# Nanobody interface review: Portibacter Peptidase E

This site on Peptidase E from Portibacter posed a problem of mixed chemistry. Aromatic and aliphatic side chains lay among acidic and basic ones, so a binder had to cover nonpolar surface without stranding a charge. The binder was a 114-residue nanobody, and the target sequence may be a single domain of the protein. All structures and outcomes were computed by comparing modelled complexes, and none was measured.

Target sequence: MSHISYNEEHHRIEIQNRIFYDDLEKSLRISLDNEKFDILKPEESNLDYDSLFQDYNNRNFEIAINDSPIELSLLEYEIKDDAIVMYLFKSDVPKINTLKVFSHILFEIFDDQDNVVSVQVNKKRKSKKFSYDSKPLEIEVN

Starting nanobody: QVQLVESGGGLVQAGGSLRLSCAASGSDFIIIYMGWYRQAPGKQRELVAAIGLLGFKSYADSVKGRFTLSRDNAKNTVYLQMNSLKPEDTAVYYCNVQNKADYWGQGTQVTVSS

Predicted structure:
């Protein structure tokens, strides 16, 4: 479940990505070639978990503003029940004419993964369910 | 299936430039990532650069600032501009395309003389 919001007063895009932490752990164990990676124990690791989560989101949760891809910064994350909730943002966003979103989070792990993305830009709302062969979500903002 | 056509390799002096291209055809599926890997003799194949559908780019640390990846989605073609080449960049460069599966080109030799 992913939520994207933009309010022109702040010139900022804010993202909340919520996924099962076991699934993200599985993906990161593979990409790190480290079967002992434990997503719940950052204090017992030499790895920079913030950077790992930020990089994962940038690779797998693509956003383009006015046909230019943006790089997201991780603000924070939290473990909530069986999920990890990651909060990301991009500051100093120019006036948005078009917004494109393509989410392929966990597609590297599950062939039948579906990602639901909800987008609010000013007063406009759109949602899309991304499956393996989905096209990007495109929003024109007049 | 996906068919990959690579071009642009060759021999160049250190400090020189090369441009690699890879065109993908025969796919009905959206190509999520396109990019380049390389393999030097006696080493494992490593990622050089990859670009996503909306243009997000990833580069190996060793090539950042020298290599530029771009993608033409209408042509399903990826380009790697390699500037300031070093002898350490000598390798076979493989085009990689990802959708449901990974597809690999035949490889093109890049040789950088000192």
């Amino acid at each position: 479940m992913s939520h994207i919001s933009y309010n022109e007063e702040h010139h900022r895009i804010e993202i909340q990505n919520r996924i099962f932490y076991d699934d993200l752990e599985k993906s990161l164990r593979i990409s790190l070639d480290n079967e002992k990676f434990d997503i719940l124990k950052p204090e017992e690791s030499n790895l920079d978990y913030d950077s790992l989560f930020q990089d994962y989101n940038n690779r797998n949760f693509e956003i383009a503003i006015n046909d230019s891809p943006i790089e997201l910064s991780l603000l924070e994350y939290e473990i909530k029940d069986d999920a990890i909730v990651m909060y990301l943002f991009k500051s100093d966003v120019p006036k948005i004419n078009t917004l494109k979103v393509f989410s392929h989070i966990l597609f590297e792990i599950f062939d039948d993964q579906d990602n639901v993305v909800s987008v609010q830009v000013n007063k406009k709302r759109k949602s899309k369910k991304f499956s393996y062969d989905s096209k990007p979500l495109e929003i024109e903002v007049n | 299936q996906v068919q990959l056509v690579e071009s642009g390799g060759g021999l160049v002096q250190a400090g020189g430039s090369l441009r690699l291209s890879c065109a993908a055809s025969g796919s009905d599926f959206i190509i999520i990532y396109m990019g380049w890997y390389r393999q030097a003799p006696g080493k494992q194949r490593e990622l050089v650069a990859a670009i996503g559908l909306l243009g997000f780019k990833s580069y190996a640390d060793s090539v950042k600032g020298r290599f530029t990846l771009s993608r033409d989605n209408a042509k399903n073609t990826v380009y790697l501009q390699m500037n300031s080449l070093k002898p350490e960049d000598t390798a076979v460069y493989y085009c990689n395309v990802q959708n449901k599966a990974d597809y690999w080109g035949q490889g093109t030799q890049v040789t950088v003389s000192s």

Numbering runs sequentially along each chain, with no antibody scheme. Every substitution was in the binder, and each variant was compared with the parent sequence, meaning the best design up to that point.

## The binding loops around target R59, E62 and F107

The first variant was L53A+A101G. In CDR2, binder L53 had packed against target F102 and P136 and made a backbone hydrogen bond to E62, while A101 in CDR3 had no lasting contact. With this pair, the predicted interaction was reinforced, and the variant became the parent sequence. The pose shifted: A53 gave up only P136, G101 formed a backbone-to-backbone hydrogen bond with target F107, and framework R45 bonded to the backbone of target I30 and S31. Smaller residues may have let the nanobody settle differently, though neither substitution was tested alone.

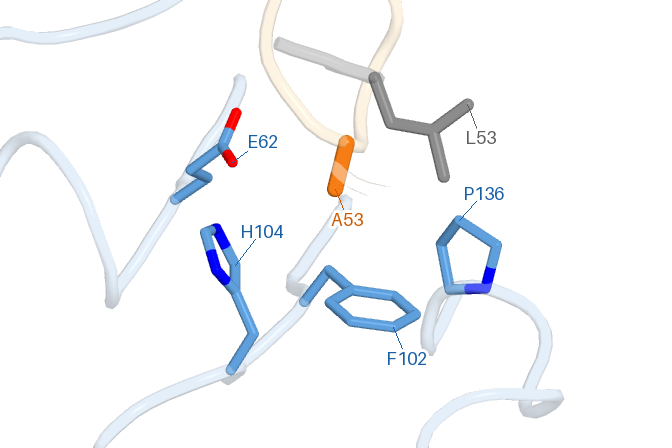
L53A near target E62, F102, H104 and P136, with the old side chain in gray, the new one in orange and target residues in blue. Dashes in these pictures mark polar contacts in a single prediction; the text goes by what most predictions agree on, which may be fewer bonds.

Y33H+L54F changed binder Y33 in CDR1, which lay against target R59 and H104, and L54 in CDR2, which nestled among target E62, I63, K100, F102 and P136. The modelled interface was likely worse than that of the parent sequence. F54 kept the leucine's partners, but H33 only grazed its own, and binder G101 lost its bond to target F107. Either substitution could have been responsible.

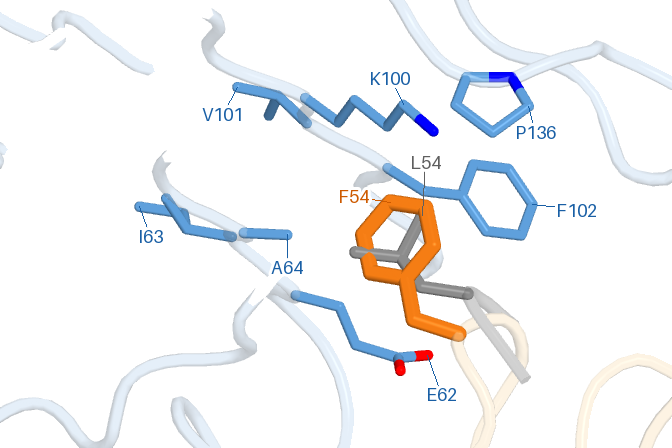
L54F among target E62, I63, K100, V101, F102 and P136.

Y33L+D102Q replaced the same tyrosine along with binder D102, a CDR3 residue that formed a salt bridge with target R59 and touched E108. Affinity was predicted to increase, and both substitutions were carried forward. L33 retained R59 and H104, Q102 retained E108, and framework L47 came to rest on target R59. The salt bridge was gone; added packing, or the removal of an acid beside E108, may have compensated.

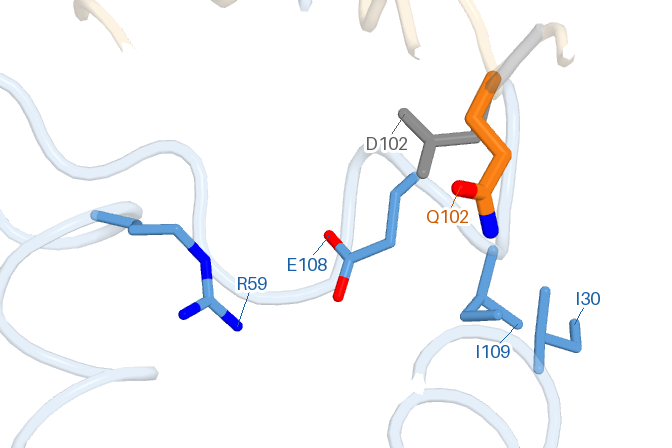
D102Q beside target R59, E108 and I109.

## CDR1 and CDR3 at target D133, Y132 and H104

In I30P+K100R, the outgoing binder residues were I30, which touched target D133, and K100, which lay against target D111 and Y132. The computed binding verdict was strongly unfavorable. The nanobody adopted a different pose, with P30 against target D55 and R59, and R100 bonding to S51 and forming a salt bridge with D55. Proline may have distorted CDR1, but its effect could not be separated from the arginine's.

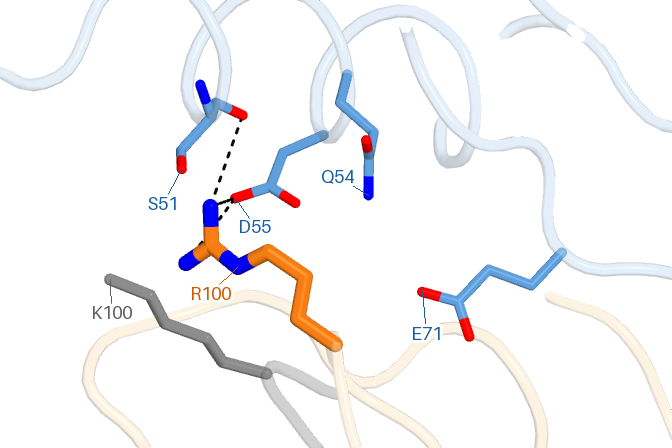
K100R near target S51, Q54, D55 and E71, with the old binder laid onto the new pose.

L33I exchanged the binder leucine on target R59 and H104 for its isomer. The modelled interaction was undermined. I33 touched the same two residues, so the contacts did not explain the loss, although branching nearer the backbone might have fitted less well.

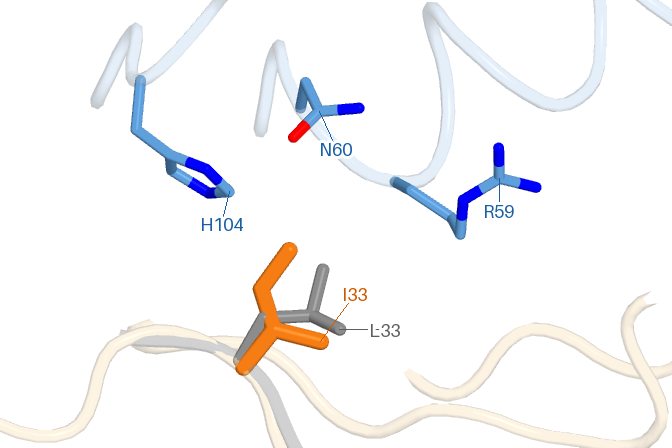
L33I against target R59, N60 and H104.

## CDR2 along the target E62 strand

G52K put a long, basic side chain where the binder's glycine had only brushed target E62. The predicted interface was about equal to that of the parent sequence, which was retained. K52 bonded to the backbone of target N58 and lay along R59 and E62, while binder I32 lost target F102 and binder L33 lost H104. Gains and losses apparently cancelled.

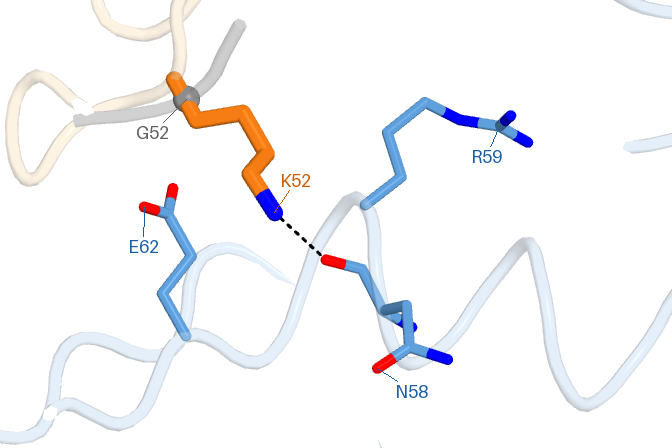
G52K beside target N58, R59 and E62.

L54D replaced the binder leucine that packed among target E62, I63, K100, F102 and P136 and bonded to E62 through its backbone. Affinity was expected to fall sharply. No reliable pose emerged. A carboxylate would plausibly be costly in a partly nonpolar pocket with an acidic neighbor.

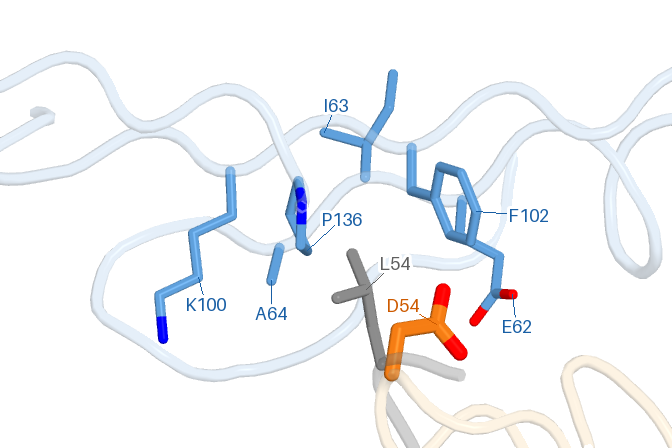
L54D among target E62, I63, K100, F102 and P136, with the variant laid onto the earlier design's pose.

L54R+Q98Y changed that leucine together with binder Q98 in CDR3, which hydrogen-bonded to target N60 and H104 and touched E108. The predicted verdict on binding was again strongly unfavorable. The complex could not be modelled with confidence. Arginine may have been too long and polar for the pocket, though the tyrosine could also have interfered.

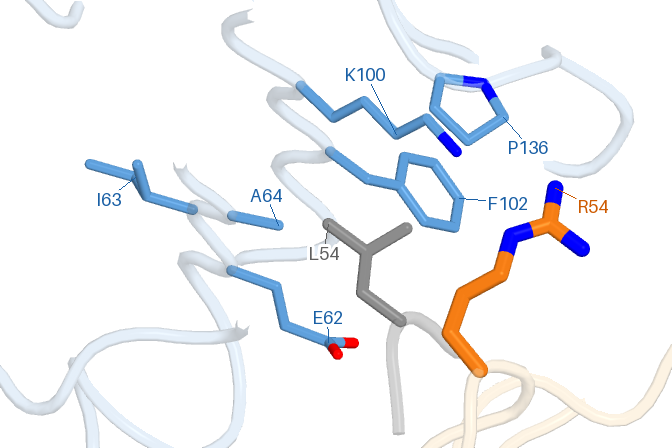
L54R among target E62, I63, K100, F102 and P136, with the variant laid onto the earlier design's pose.

## The target surface around Y132 and E108

F29A removed a CDR1 ring that made only glancing contact with target Y132. The predicted interaction was essentially undisturbed, and the parent sequence stayed. A29 was just as peripheral, suggesting that the ring had contributed little.

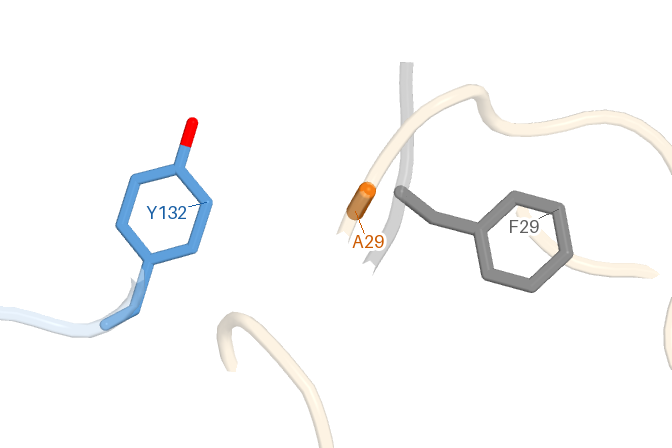
F29A near target Y132.

Q98P+G101A altered two CDR3 residues: binder Q98, with its bonds to target N60 and H104, and G101, whose backbone paired with target F107. The computed interface was far worse than the parent sequence's. The pose shifted and those bonds disappeared, while binder I32 came away from target F102, H104 and F107. Both substitutions restrict the backbone, which may have kept CDR3 from lying along the target loop.

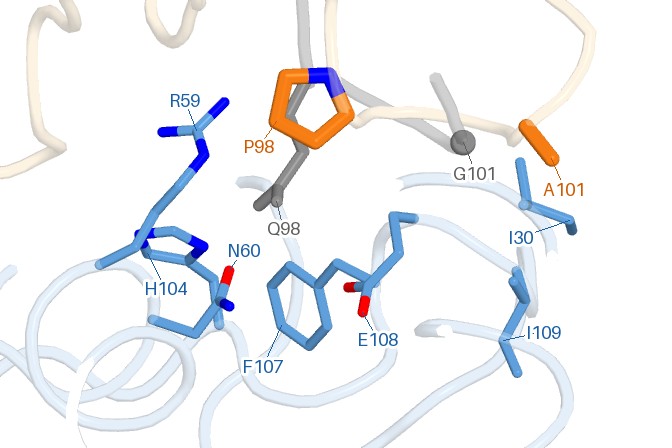
Q98P+G101A near target N60, H104, F107 and E108.

N99G removed the side chain of a binder CDR3 residue that rested on target Y132. Predicted affinity rose, and this variant became the parent sequence. G99 only skimmed target F107, E108 and Y132, so direct contacts did not account for the gain. Glycine may have eased the loop into a better conformation.

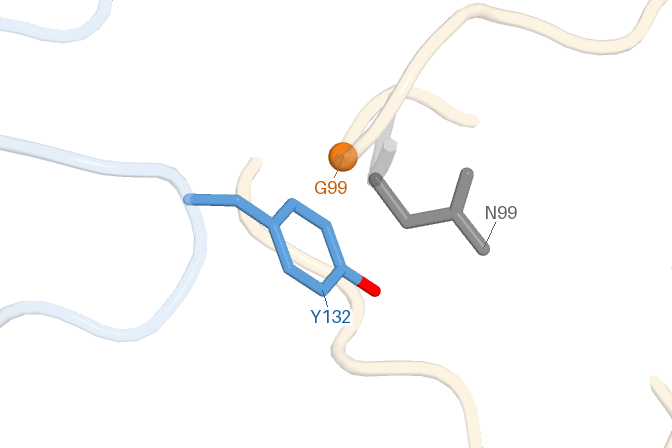
N99G beside target Y132.

## CDR1 between target R59 and the aromatic patch

I32F+L33F placed rings at adjacent binder positions. I32 had packed against target F102, H104, F107 and Y132, and L33 against R59 and H104. With both rings present, the modelled interaction was weakened. F32 lost Y132, F33 lost H104, and binder I30 also left Y132. The aliphatic pair seemed to fit this surface more closely.

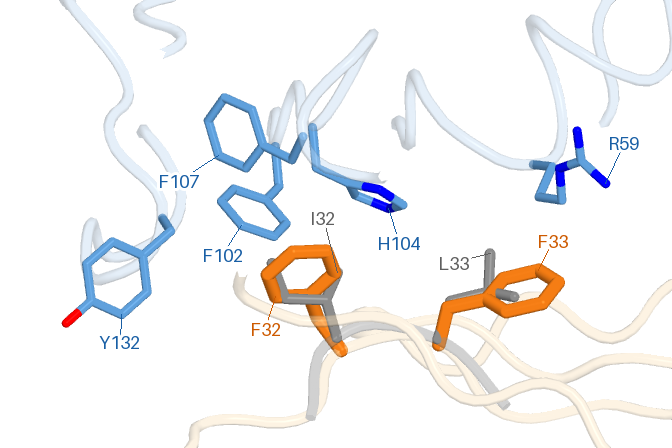
I32F+L33F against target R59, F102, H104, F107 and Y132.

L33R+K100H replaced binder L33, on target R59 and H104, and binder K100, on target D111 and Y132. The predicted interface fell far below that of the parent sequence. H100 kept the lysine's partners and bonded to the D111 backbone. R33 bonded to the R59 backbone but brought two positive charges together, and binder F56 lost target N58, I70 and E71. Repulsion was a plausible cause, though it was not isolated.

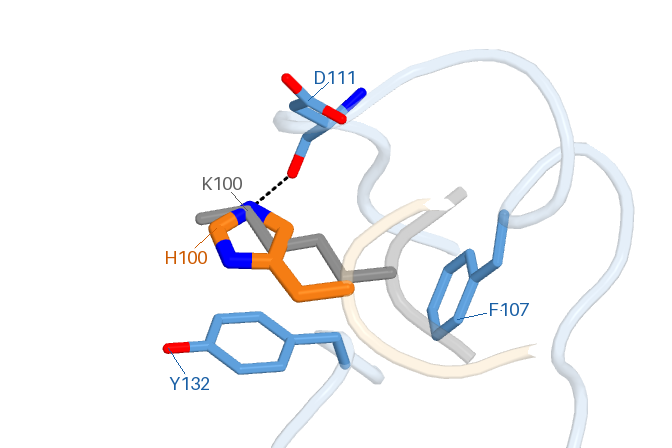
K100H near target F107, D111 and Y132.

## Binder positions 52 and 54 at target E62

L54S substituted a small hydroxyl side chain for the binder leucine, which in this parent sequence packed against target E62, I63, K100 and P136. Affinity was predicted to decrease. S54 kept the backbone bond to E62 and added another hydrogen bond to it, but the packing vanished. A polar contact apparently could not replace a filled pocket.

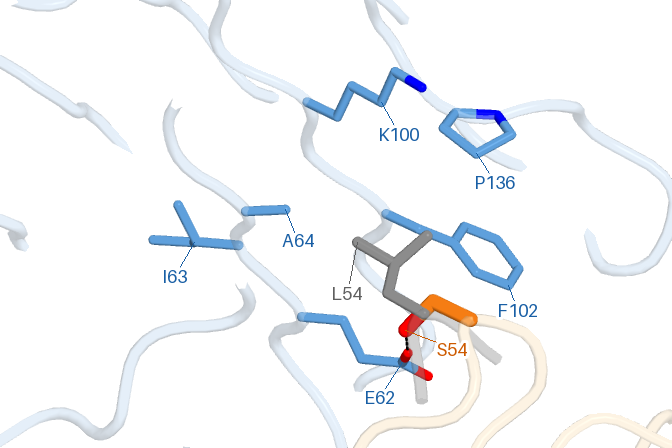
L54S among target E62, I63, K100 and P136.

G52L+G99K enlarged two binder glycines, one grazing target E62 and the other F107, E108 and Y132. The computed verdict was heavily against the pair. L52 packed on target R59 and E62 and the K99 backbone bonded to Y132, but the pose shifted and binder L33 lost R59. Since position 52 had tolerated lysine, bulk there alone was an unlikely explanation; leucine's branching or the lost glycine at 99 may have mattered.

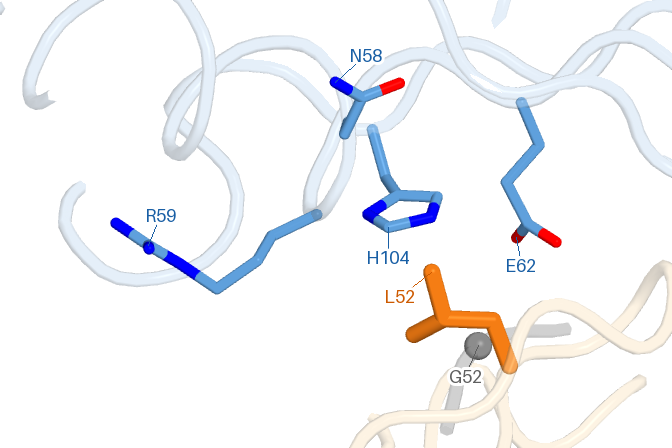
G52L near target N58, R59, E62 and H104.

G52S+L54I changed the binder glycine beside target E62 and the leucine in the neighboring pocket. The predicted interaction was severely undermined. S52 hydrogen-bonded to E62, but I54 made only faint contact with target E62 and K100, and binder positions 53 and 54 both lost their backbone bonds to E62. Isoleucine's shape may have disturbed the loop, or serine may have competed for the glutamate.

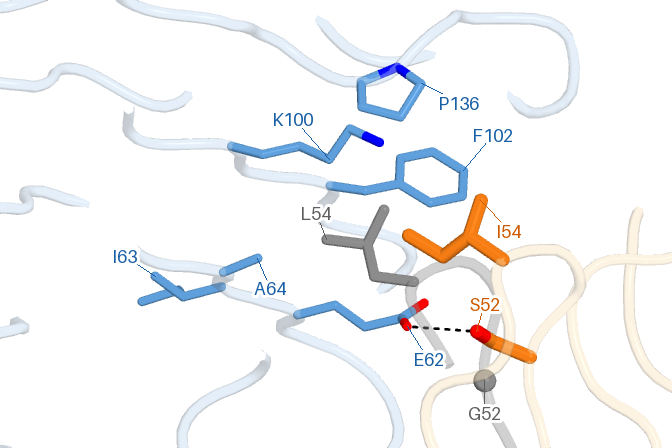
G52S+L54I near target E62, I63, K100 and P136.

## CDR3 between target F107 and D111

G101Y put a large ring on the binder residue whose backbone paired with target F107. The modelled interface was much worse than the parent sequence's. Y101 lay against target D111 and no longer bonded to F107, although binder Q98 now did. Framework W104 lost target I30. A side chain at 101 seemed incompatible with the original backbone pairing.

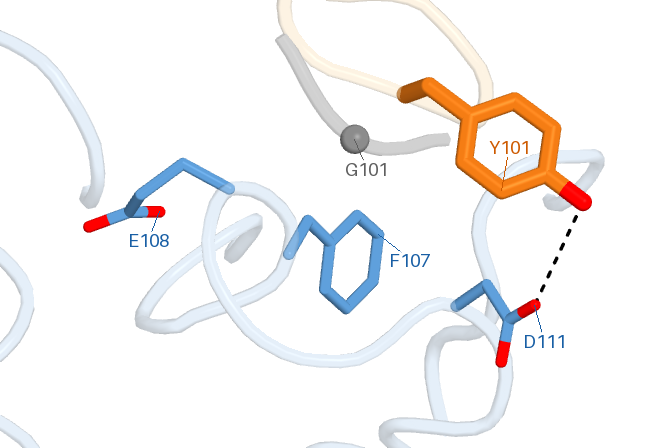
G101Y near target F107, E108 and D111.

A53K+G101H changed that glycine and binder A53, which touched target F102 and bonded to E62 through its backbone. Affinity was expected to drop. K53 preserved both contacts, whereas H101 bonded to target D111 in place of F107, and binder K100 lost D111. The resemblance to G101Y pointed toward position 101, without excluding the lysine.

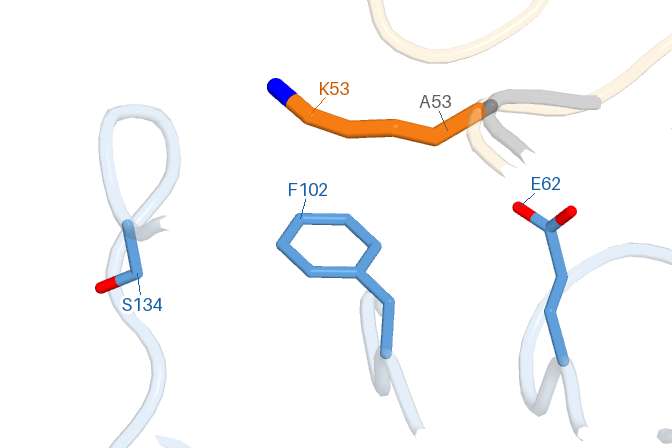
A53K near target E62, F102 and S134.

## The interface as a whole

The best design was the N99G variant, which carried Y33L+L53A+N99G+A101G+D102Q. It was predicted to bind far better than the starting nanobody, with a confidently modelled interface.

Final nanobody: QVQLVESGGGLVQAGGSLRLSCAASGSDFIIILMGWYRQAPGKQRELVAAIGALGFKSYADSVKGRFTLSRDNAKNTVYLQMNSLKPEDTAVYYCNVQGKGQYWGQGTQVTVSS

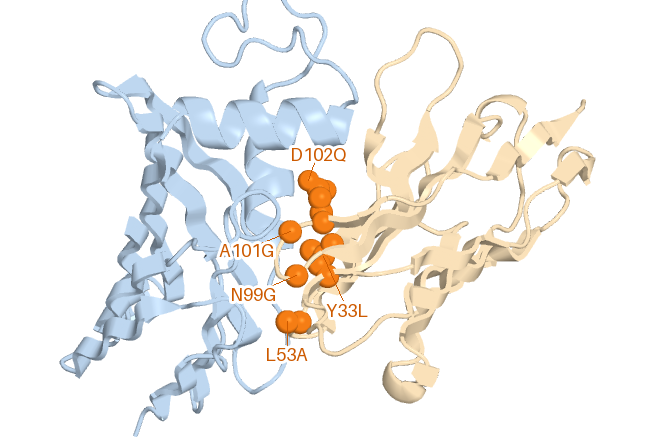
The final complex, with the target in pale blue, the binder in pale orange and side chains that differ from the start as orange spheres.

The predictions favored leucine at binder position 54, filling the pocket formed by target E62, I63, K100 and P136, with the backbone at 53 and 54 bonding to E62. In CDR1 they favored aliphatic side chains: I32 on the target's aromatic patch and L33 across R59 and H104. In CDR3 they favored glycine at 99 and 101, with the backbone at 101 and 102 pairing with target F107 and E108, and neutral glutamine at 102 was part of an improved pair. Binder F56 and framework Y37, Q44, R45, L47 and W104 also made contacts, but were never varied.

The predictions argued against charged or small polar residues at binder position 54, isoleucine at 33 and side chains at 101. Less certainly, because these came in pairs, they disfavored rings at 32 and 33, a positive charge at 33 facing target R59, and proline at 30 or 98. Positions 29 and 52 showed some latitude, and new hydrogen bonds repeatedly failed to improve predicted binding when existing packing was lost.